Side-chain swaps in a minibinder against a Sutterellaceae thioredoxin

The target was a thioredoxin from Sutterellaceae, a member of a family of small proteins that carry out thiol–disulfide exchange.

Target sequence: MSDIVHLNDSNYETETAQGVVVVDFWAPWCGPCRALAPHLEAAAQKFDGKLRIAKYNVDEANEYAAKLGIRSIPTLVVYENGQPIQQHVGSMGQSQLEDFLNQFV

Starting sequence of the 85-residue minibinder: PPSYYVSEDALGALSFYSDDEEVKKVAKELLKLKEEERLKYLLSLSRDIKKQMAEDLKEFIEFNPDVDEDMYKFLEMLEEIVENQ

Modelled complex:
């Protein structure tokens, strides 16, 4: 399964509860978020079976961005078995993103 | 006539970032308007609201410095409008 999961406030905890899940907090109006998106699509394929990538659109939901104090986007939050263990603020190039994600596999 | 315009990306940022409920409301209303209607609406707002929009957008850019140039240009425009009122 290489499809990116779209999170909202009702499925957030269920989708992040098990394994390694990387959540991208983003918005359509955010230029750096748009630049990161193709790299996340490529990473979802490359890391299939090792971690999952999910996206949380801050225009459509707000509970978990507020709980985490997200004031800058894009922000990636890494969950391991339901616990946030790491985050990265700002966009990344493709190889930078892959290096980041390799830390968790 | 100036080349003033309303940045959609800036409106999105304000609707997300601002702690001021009126600024958030105005940003969302501007996003609902057709592009050609936005500048007239923005200029009709009180000086206090335009000033708060500029302050909030400036703070957002400080935390998000890699935003597109149109946000920087829109901030400059807002500050000029507020100064001339």
């Amino acid at each position: 399964m290489s499809d990116i999961v779209h999170l909202n406030d009702s499925n957030y905890e269920t989708e992040t509860a098990q394994g390694v899940v990387v959540v991208d907090f983003w918005a359509p109006w955010c230029g750096p978020c748009r630049a990161l998106a193709p790299h996340l699509e490529a990473a979802a394929q490359k890391f299939d079976g090792k971690l999952r990538i999910a996206k949380y659109n801050v225009d459509e939901a707000n509970e978990y961005a507020a709980k985490l104090g997200i004031r800058s986007i894009p922000t990636l939050v890494v969950y391991e078995n339901g616990q946030p263990i790491q985050q990265h603020v700002g966009s990344m190039g493709q190889s930078q993103l892959e290096d980041f994600l390799n830390q968790f596999v | 006539p100036p080349s003033y315009y309303v940045s959609e990306d800036a409106l999105g940022a304000l609707s997300f970032y601002s702690d001021d409920e009126e600024v958030k409301k105005v940003a969302k209303e501007l996003l609902k308007l057709k592009e050609e209607e936005r500048l007239k609406y923005l200029l009709s707002l009180s000086r206090d609201i335009k000033k708060q929009m500029a302050e909030d957008l400036k703070e957002f850019i400080e935390f998000n410095p890699d935003v597109d140039e149109d946000m920087y240009k829109f901030l400059e425009m807002l500050e000029e409008i507020v100064e001339n009122q």

The site on the target comprised the loop residues W29 and C30, the helical residues G31 and P32, and two further loop segments, V58–D59 and I70–R71–S72–I73. All structures and binding effects described here were computed, with modelled complexes and their interface scores standing in for measurement. Each design was made from, and compared with, the best sequence up to that point, called the parent sequence.

1. The swap A13→P altered a residue in the binder's first helix that lay against the target's W29. Predicted binding was weaker, and the swap was dropped. No reliable complex could be modelled. Proline lacks the backbone NH needed for helical hydrogen bonding, so it probably disturbed the helix facing W29.

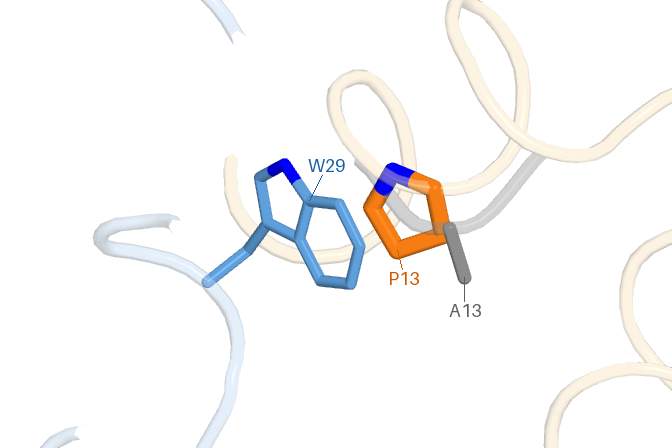
The A13→P swap beside the target's W29, with the old side chain in gray, the new one in orange and target residues in blue. Each close-up shows one of several predicted models, with close polar atoms joined by dashes; some don't hold up in repeat predictions, and the text doesn't count them.

2. In the binder's fourth helix, F60 also rested on the target's W29, and this design carried F60→P. It was a poorer predicted binder than the parent sequence and was set aside. Its placement on the target was uncertain. The swap both removed an aromatic ring and put proline in a helix, and either could have been responsible.

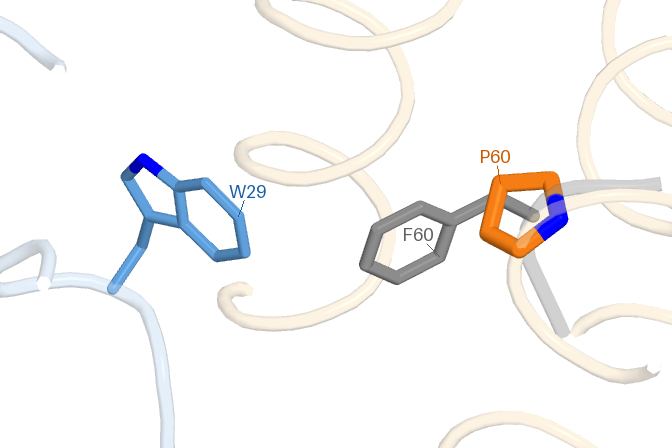
The F60→P swap, shown with the target's W29.

3. D9→L replaced a first-helix aspartate that touched the target's W29 and formed a salt bridge with its R34. Predicted affinity fell, so the parent sequence stood. The model gave no dependable binding arrangement. Leucine cannot pair with arginine, and it presumably offered too little packing to make up for that loss.

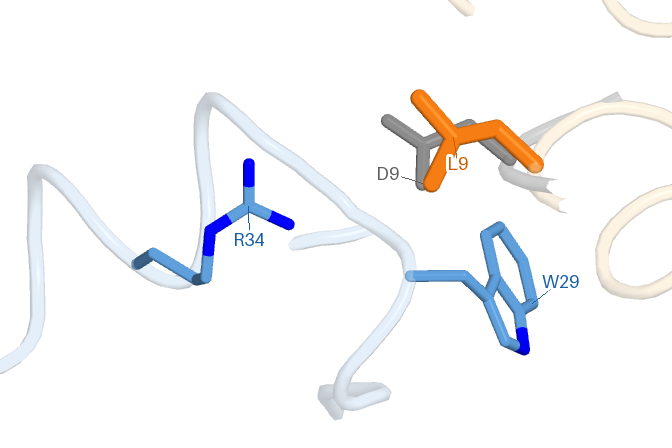
The D9→L swap with target residues W29 and R34.

4. The binder's loop residue N64 packed against the target's S72 and made hydrogen bonds to it and to the backbone of I73. With N64→Q, predicted binding was essentially unchanged, and asparagine was retained. Glutamine preserved both interactions with S72 but not the bond to I73. The longer amide apparently served about as well, suggesting that the I73 bond was not decisive here.

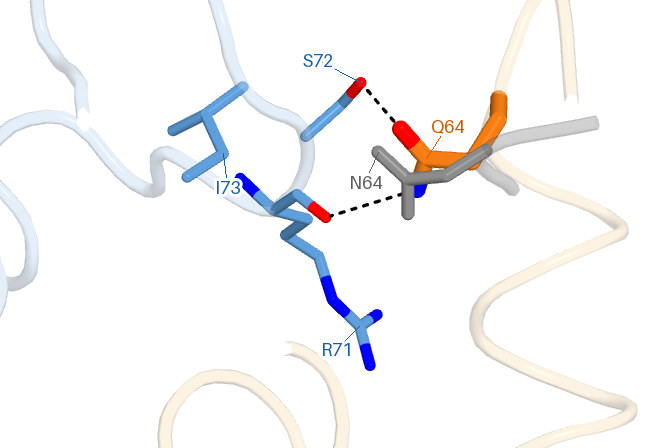
The N64→Q swap next to the target's R71, S72 and I73.

5. D9→Y returned to the binder's aspartate that contacted W29 and paired with R34 on the target. This swap was expected to enhance affinity, and the design became the parent sequence. Tyrosine gave up the salt bridge but lay across W29, C30 and P32. Elsewhere, the binder's F16 gained contact with the target's I70, while its A13 and F60 lost contact with W29. Since leucine had not helped, hydrophobicity alone was an unlikely explanation. A broad, flat ring probably suited the tryptophan and proline surfaces better.

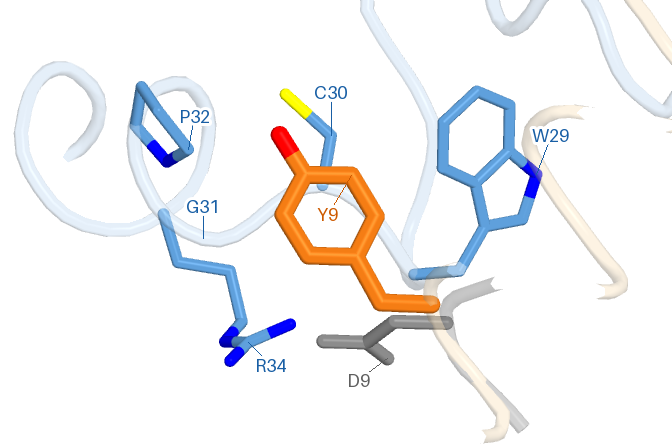
The D9→Y swap with the target's W29, C30, G31, P32 and R34.

6. G12→S added a small polar side chain to the binder's first helix, where glycine only grazed the target's W29. Predicted binding was much weaker, and glycine stayed. No trustworthy complex emerged, leaving no new contacts to interpret. A plausible inference was that the helix passed too close to W29 to accommodate even serine.

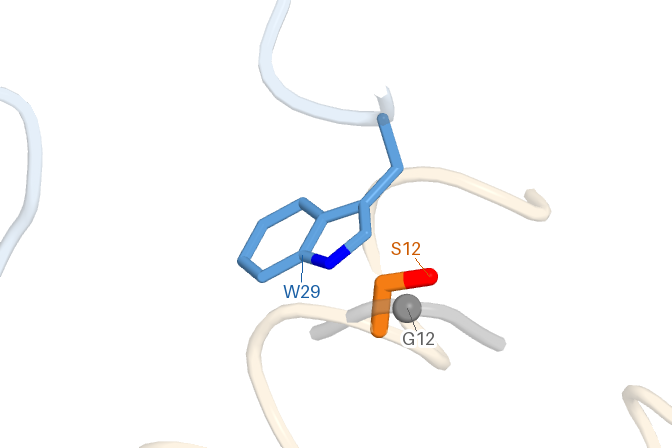
The G12→S swap beside the target's W29.

7. D66→E lengthened an acidic loop residue of the binder that lay against the target's P32. The design scored about level with the parent sequence and was not adopted. Glutamate kept the same contact with P32. With the charge conserved and no new partner reached, the extra methylene seemed to matter little.

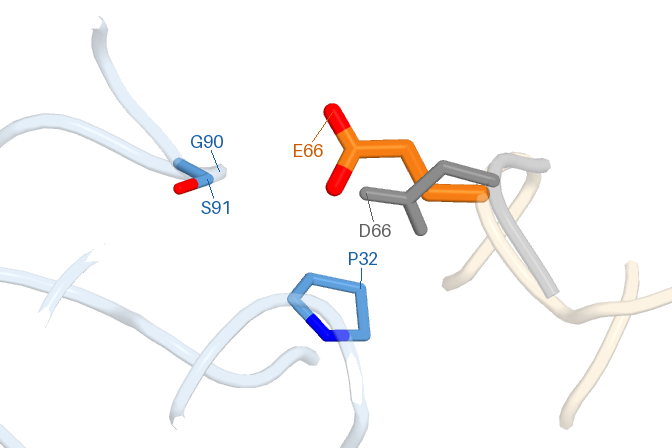
The D66→E swap with target residues P32, G90 and S91.

8. The binder's Y9, which covered the target's W29, C30 and P32, was the subject of Y9→Q. Predicted affinity dropped, and tyrosine was kept. Glutamine reached only W29. Its narrower, more polar side chain probably could not replace the surface that the ring presented to C30 and P32.

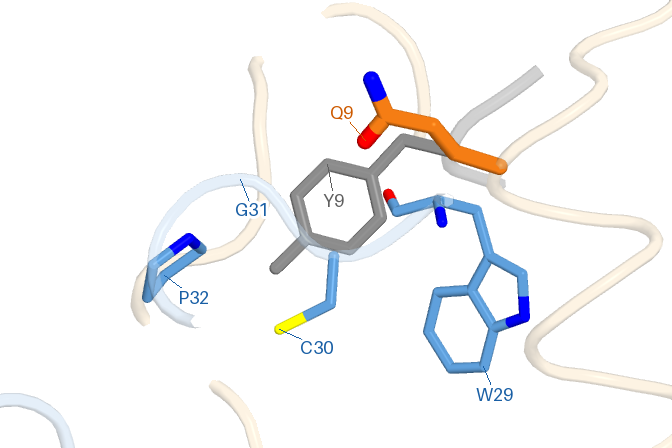
The Y9→Q swap against the target's W29, C30, G31 and P32.

9. F16→I changed a first-helix residue of the binder that by then touched the target's W29, V58, I70 and R71. There was no appreciable change in predicted binding, so the parent sequence remained. Isoleucine contacted only W29, although the binder's A13 regained its own contact with that residue. The contacts did not readily explain why losing three partners cost so little, but phenylalanine may have engaged them only loosely.

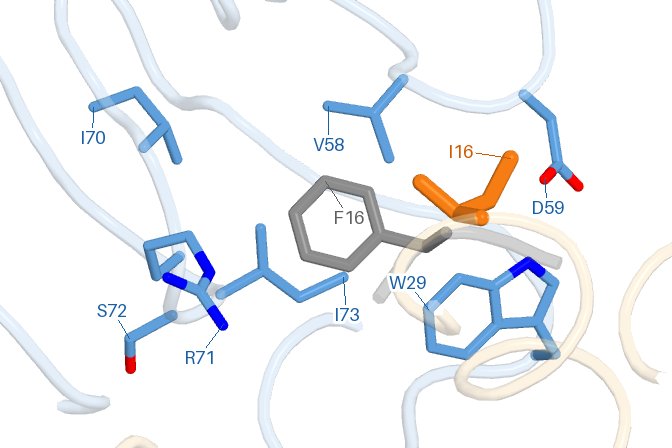
The F16→I swap with the target's W29, V58, D59 and I70 through I73.

10. G12→V placed a branched, nonpolar side chain at the binder's glycine that skimmed the target's W29. The design was a far poorer predicted binder and was discarded. As with serine, the model could not settle on a convincing complex. A polar and a nonpolar replacement had now fared alike, which pointed to lack of room as the likely cause.

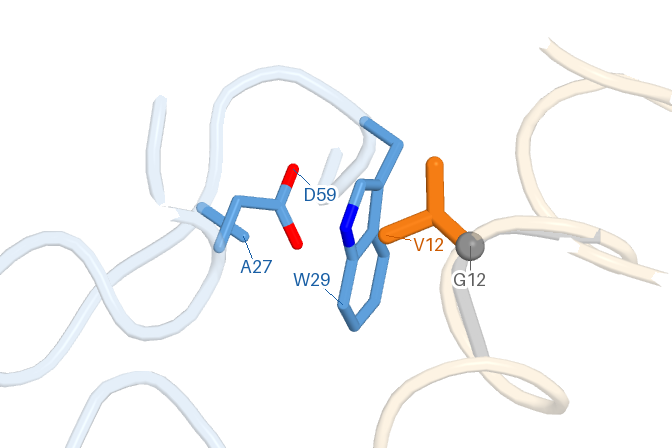
The G12→V variant laid onto the pose of the parent sequence, with the target's A27, W29 and D59.

11. Y9→M put a flexible, sulfur-containing chain in place of the binder's ring on the target's W29, C30 and P32. The swap was expected to reduce affinity and was not carried forward. The binder's position could not be modelled with confidence. Together with leucine and glutamine, methionine suggested that this patch preferred the shape and rigidity of a ring, although a role for the tyrosine hydroxyl was not excluded.

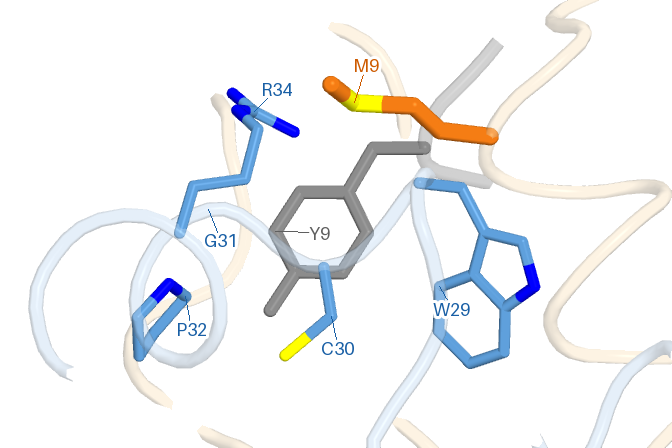
The Y9→M swap with target residues W29, C30, G31, P32 and R34.

12. Y17→F removed the hydroxyl from a first-helix residue of the binder that, in the parent sequence, both packed against and hydrogen-bonded to the target's R71. Predicted binding was stronger, and this design became the new parent sequence. Phenylalanine stayed against R71 without the hydrogen bond, while the binder's F16 lost its contact with that arginine. These losses did not account for the gain. Possibly the ring supplied the useful interaction and the hydroxyl had been costly to remove from water.

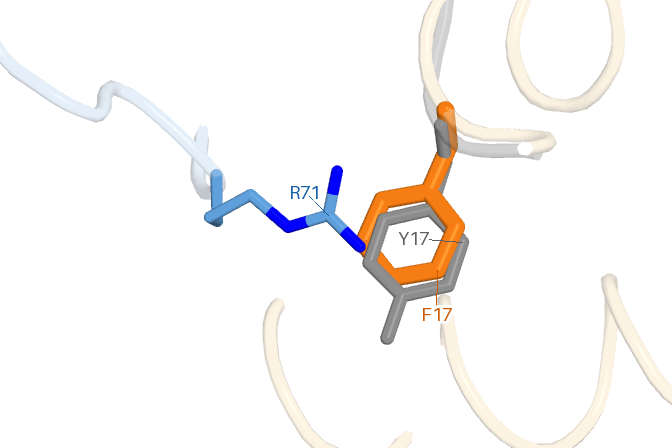
The Y17→F swap beside the target's R71.

13. F16→W enlarged the binder's ring that now lay against the target's W29, V58 and I70. Predicted affinity rose sharply, and the swap joined the parent sequence. Tryptophan kept all three partners and added R71 and I73. In addition, the binder's F17 gained a backbone hydrogen bond with R71, and its F60 returned to W29. The larger indole probably filled the space between the target's loops in a way that neither phenylalanine nor isoleucine could, helping neighbouring residues to seat as well.

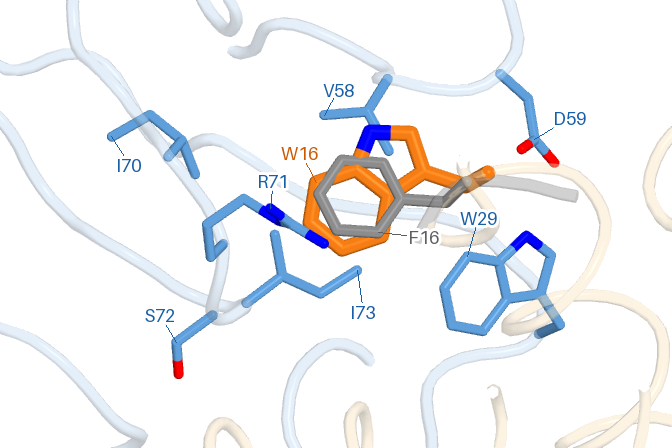
The F16→W swap among the target's W29, V58, D59 and I70 through I73.

14. D19→K reversed the charge of a binder loop residue that made only marginal contact with the target's R71. Predicted binding stayed much the same, and aspartate was retained. Lysine brought a positive charge near the positive arginine, with no evident penalty. The position probably lay at the rim of the interface, where water and side-chain flexibility could soften the repulsion.

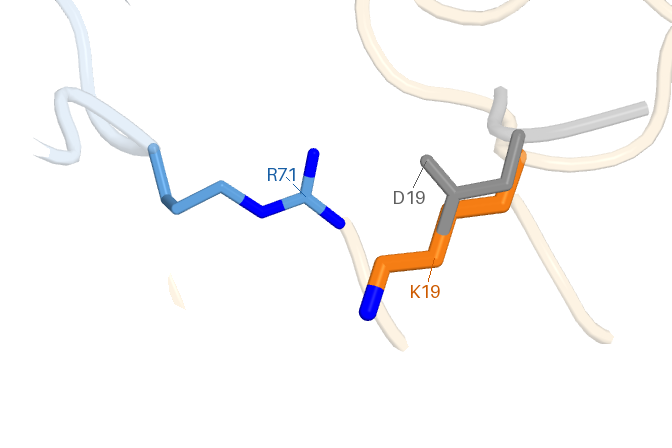
The D19→K swap near the target's R71.

15. The binder's F17 lay against the target's R71 and shared a backbone hydrogen bond with it, and F17→V shortened this side chain. The design scored far below the parent sequence in predicted binding and was rejected. Valine made no consistent contact with the target, and the binder's F60 came away from W29. Valine was probably too short to reach the arginine, and its modest helix propensity may have added to the loss.

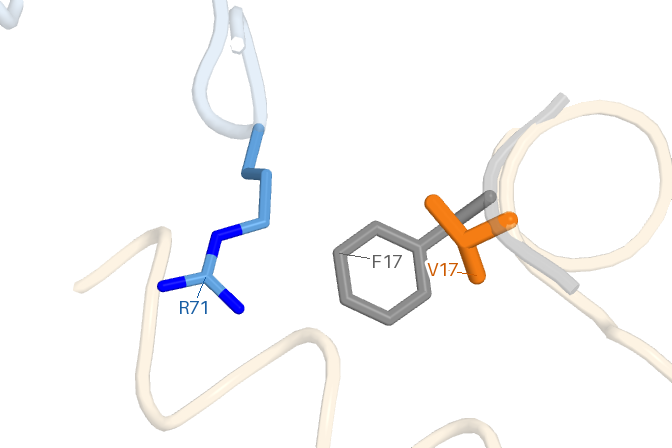
The F17→V swap with the target's R71.

16. F17→L put a larger aliphatic side chain at the same binder position, where the ring and backbone had engaged the target's R71. Predicted binding was much weaker, so phenylalanine remained. Leucine still touched R71, but the backbone hydrogen bond disappeared, and the binder's A13 and F60 both lost contact with W29. Nonpolar contact alone therefore seemed insufficient. An aromatic face can interact favorably with arginine's flat, charged guanidinium group, which would fit the results for both valine and leucine.

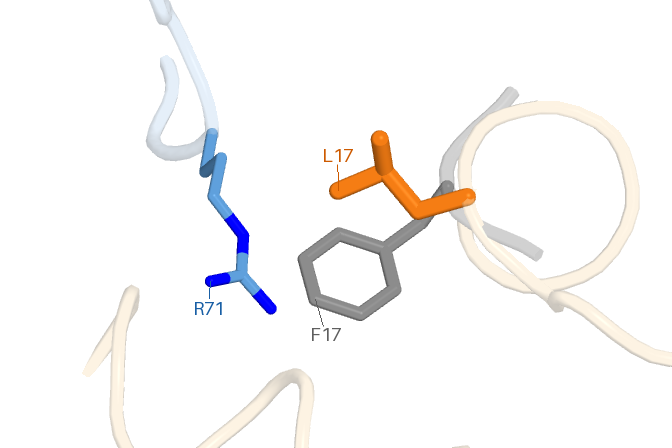
The F17→L swap with the target's R71.

The best design overall was design 13, which carried D9→Y/F16→W/Y17→F. It was a far better predicted binder than the starting sequence, and its interface was modelled with confidence.

Final sequence: PPSYYVSEYALGALSWFSDDEEVKKVAKELLKLKEEERLKYLLSLSRDIKKQMAEDLKEFIEFNPDVDEDMYKFLEMLEEIVENQ

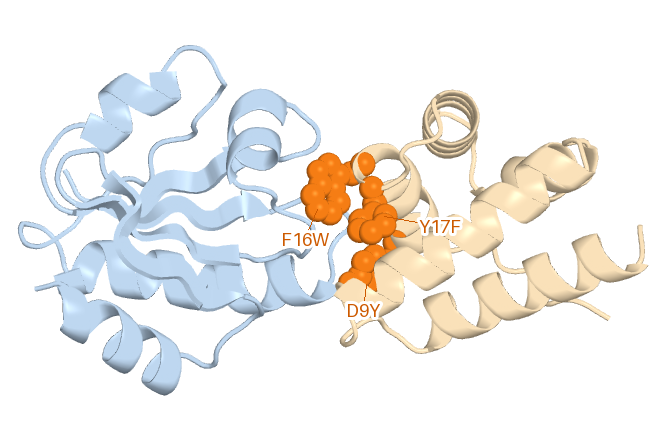
The whole final complex, with the target in pale blue, the binder in pale orange and the side chains that differ from the start as orange spheres.

Overall, the predictions favored three aromatic side chains on the binder's first helix. Position 9 did best with tyrosine, spanning the target's W29, C30 and P32, even at the cost of a salt bridge. Position 16 did best with tryptophan, which reached W29, V58, I70, R71 and I73 and gave the largest single predicted gain. Position 17 did best with phenylalanine against R71. Around these, the binder's A13 and F60 rested on W29, its F63 packed against R71 and made a backbone hydrogen bond with S72, and its N64 bonded to S72 and to the backbone of R71 and I73.

The predictions also favored keeping glycine at binder position 12, where the helix passed close to W29. They argued against proline at 13 or 60, against leucine, methionine or glutamine at 9, and against aliphatic replacements at 17. Conservative swaps at 64 and 66 and a charge reversal at 19 made little difference. In these models, the target rewarded well-fitted rings around its W29 and R71 more than the charged pairing or side-chain polarity they replaced.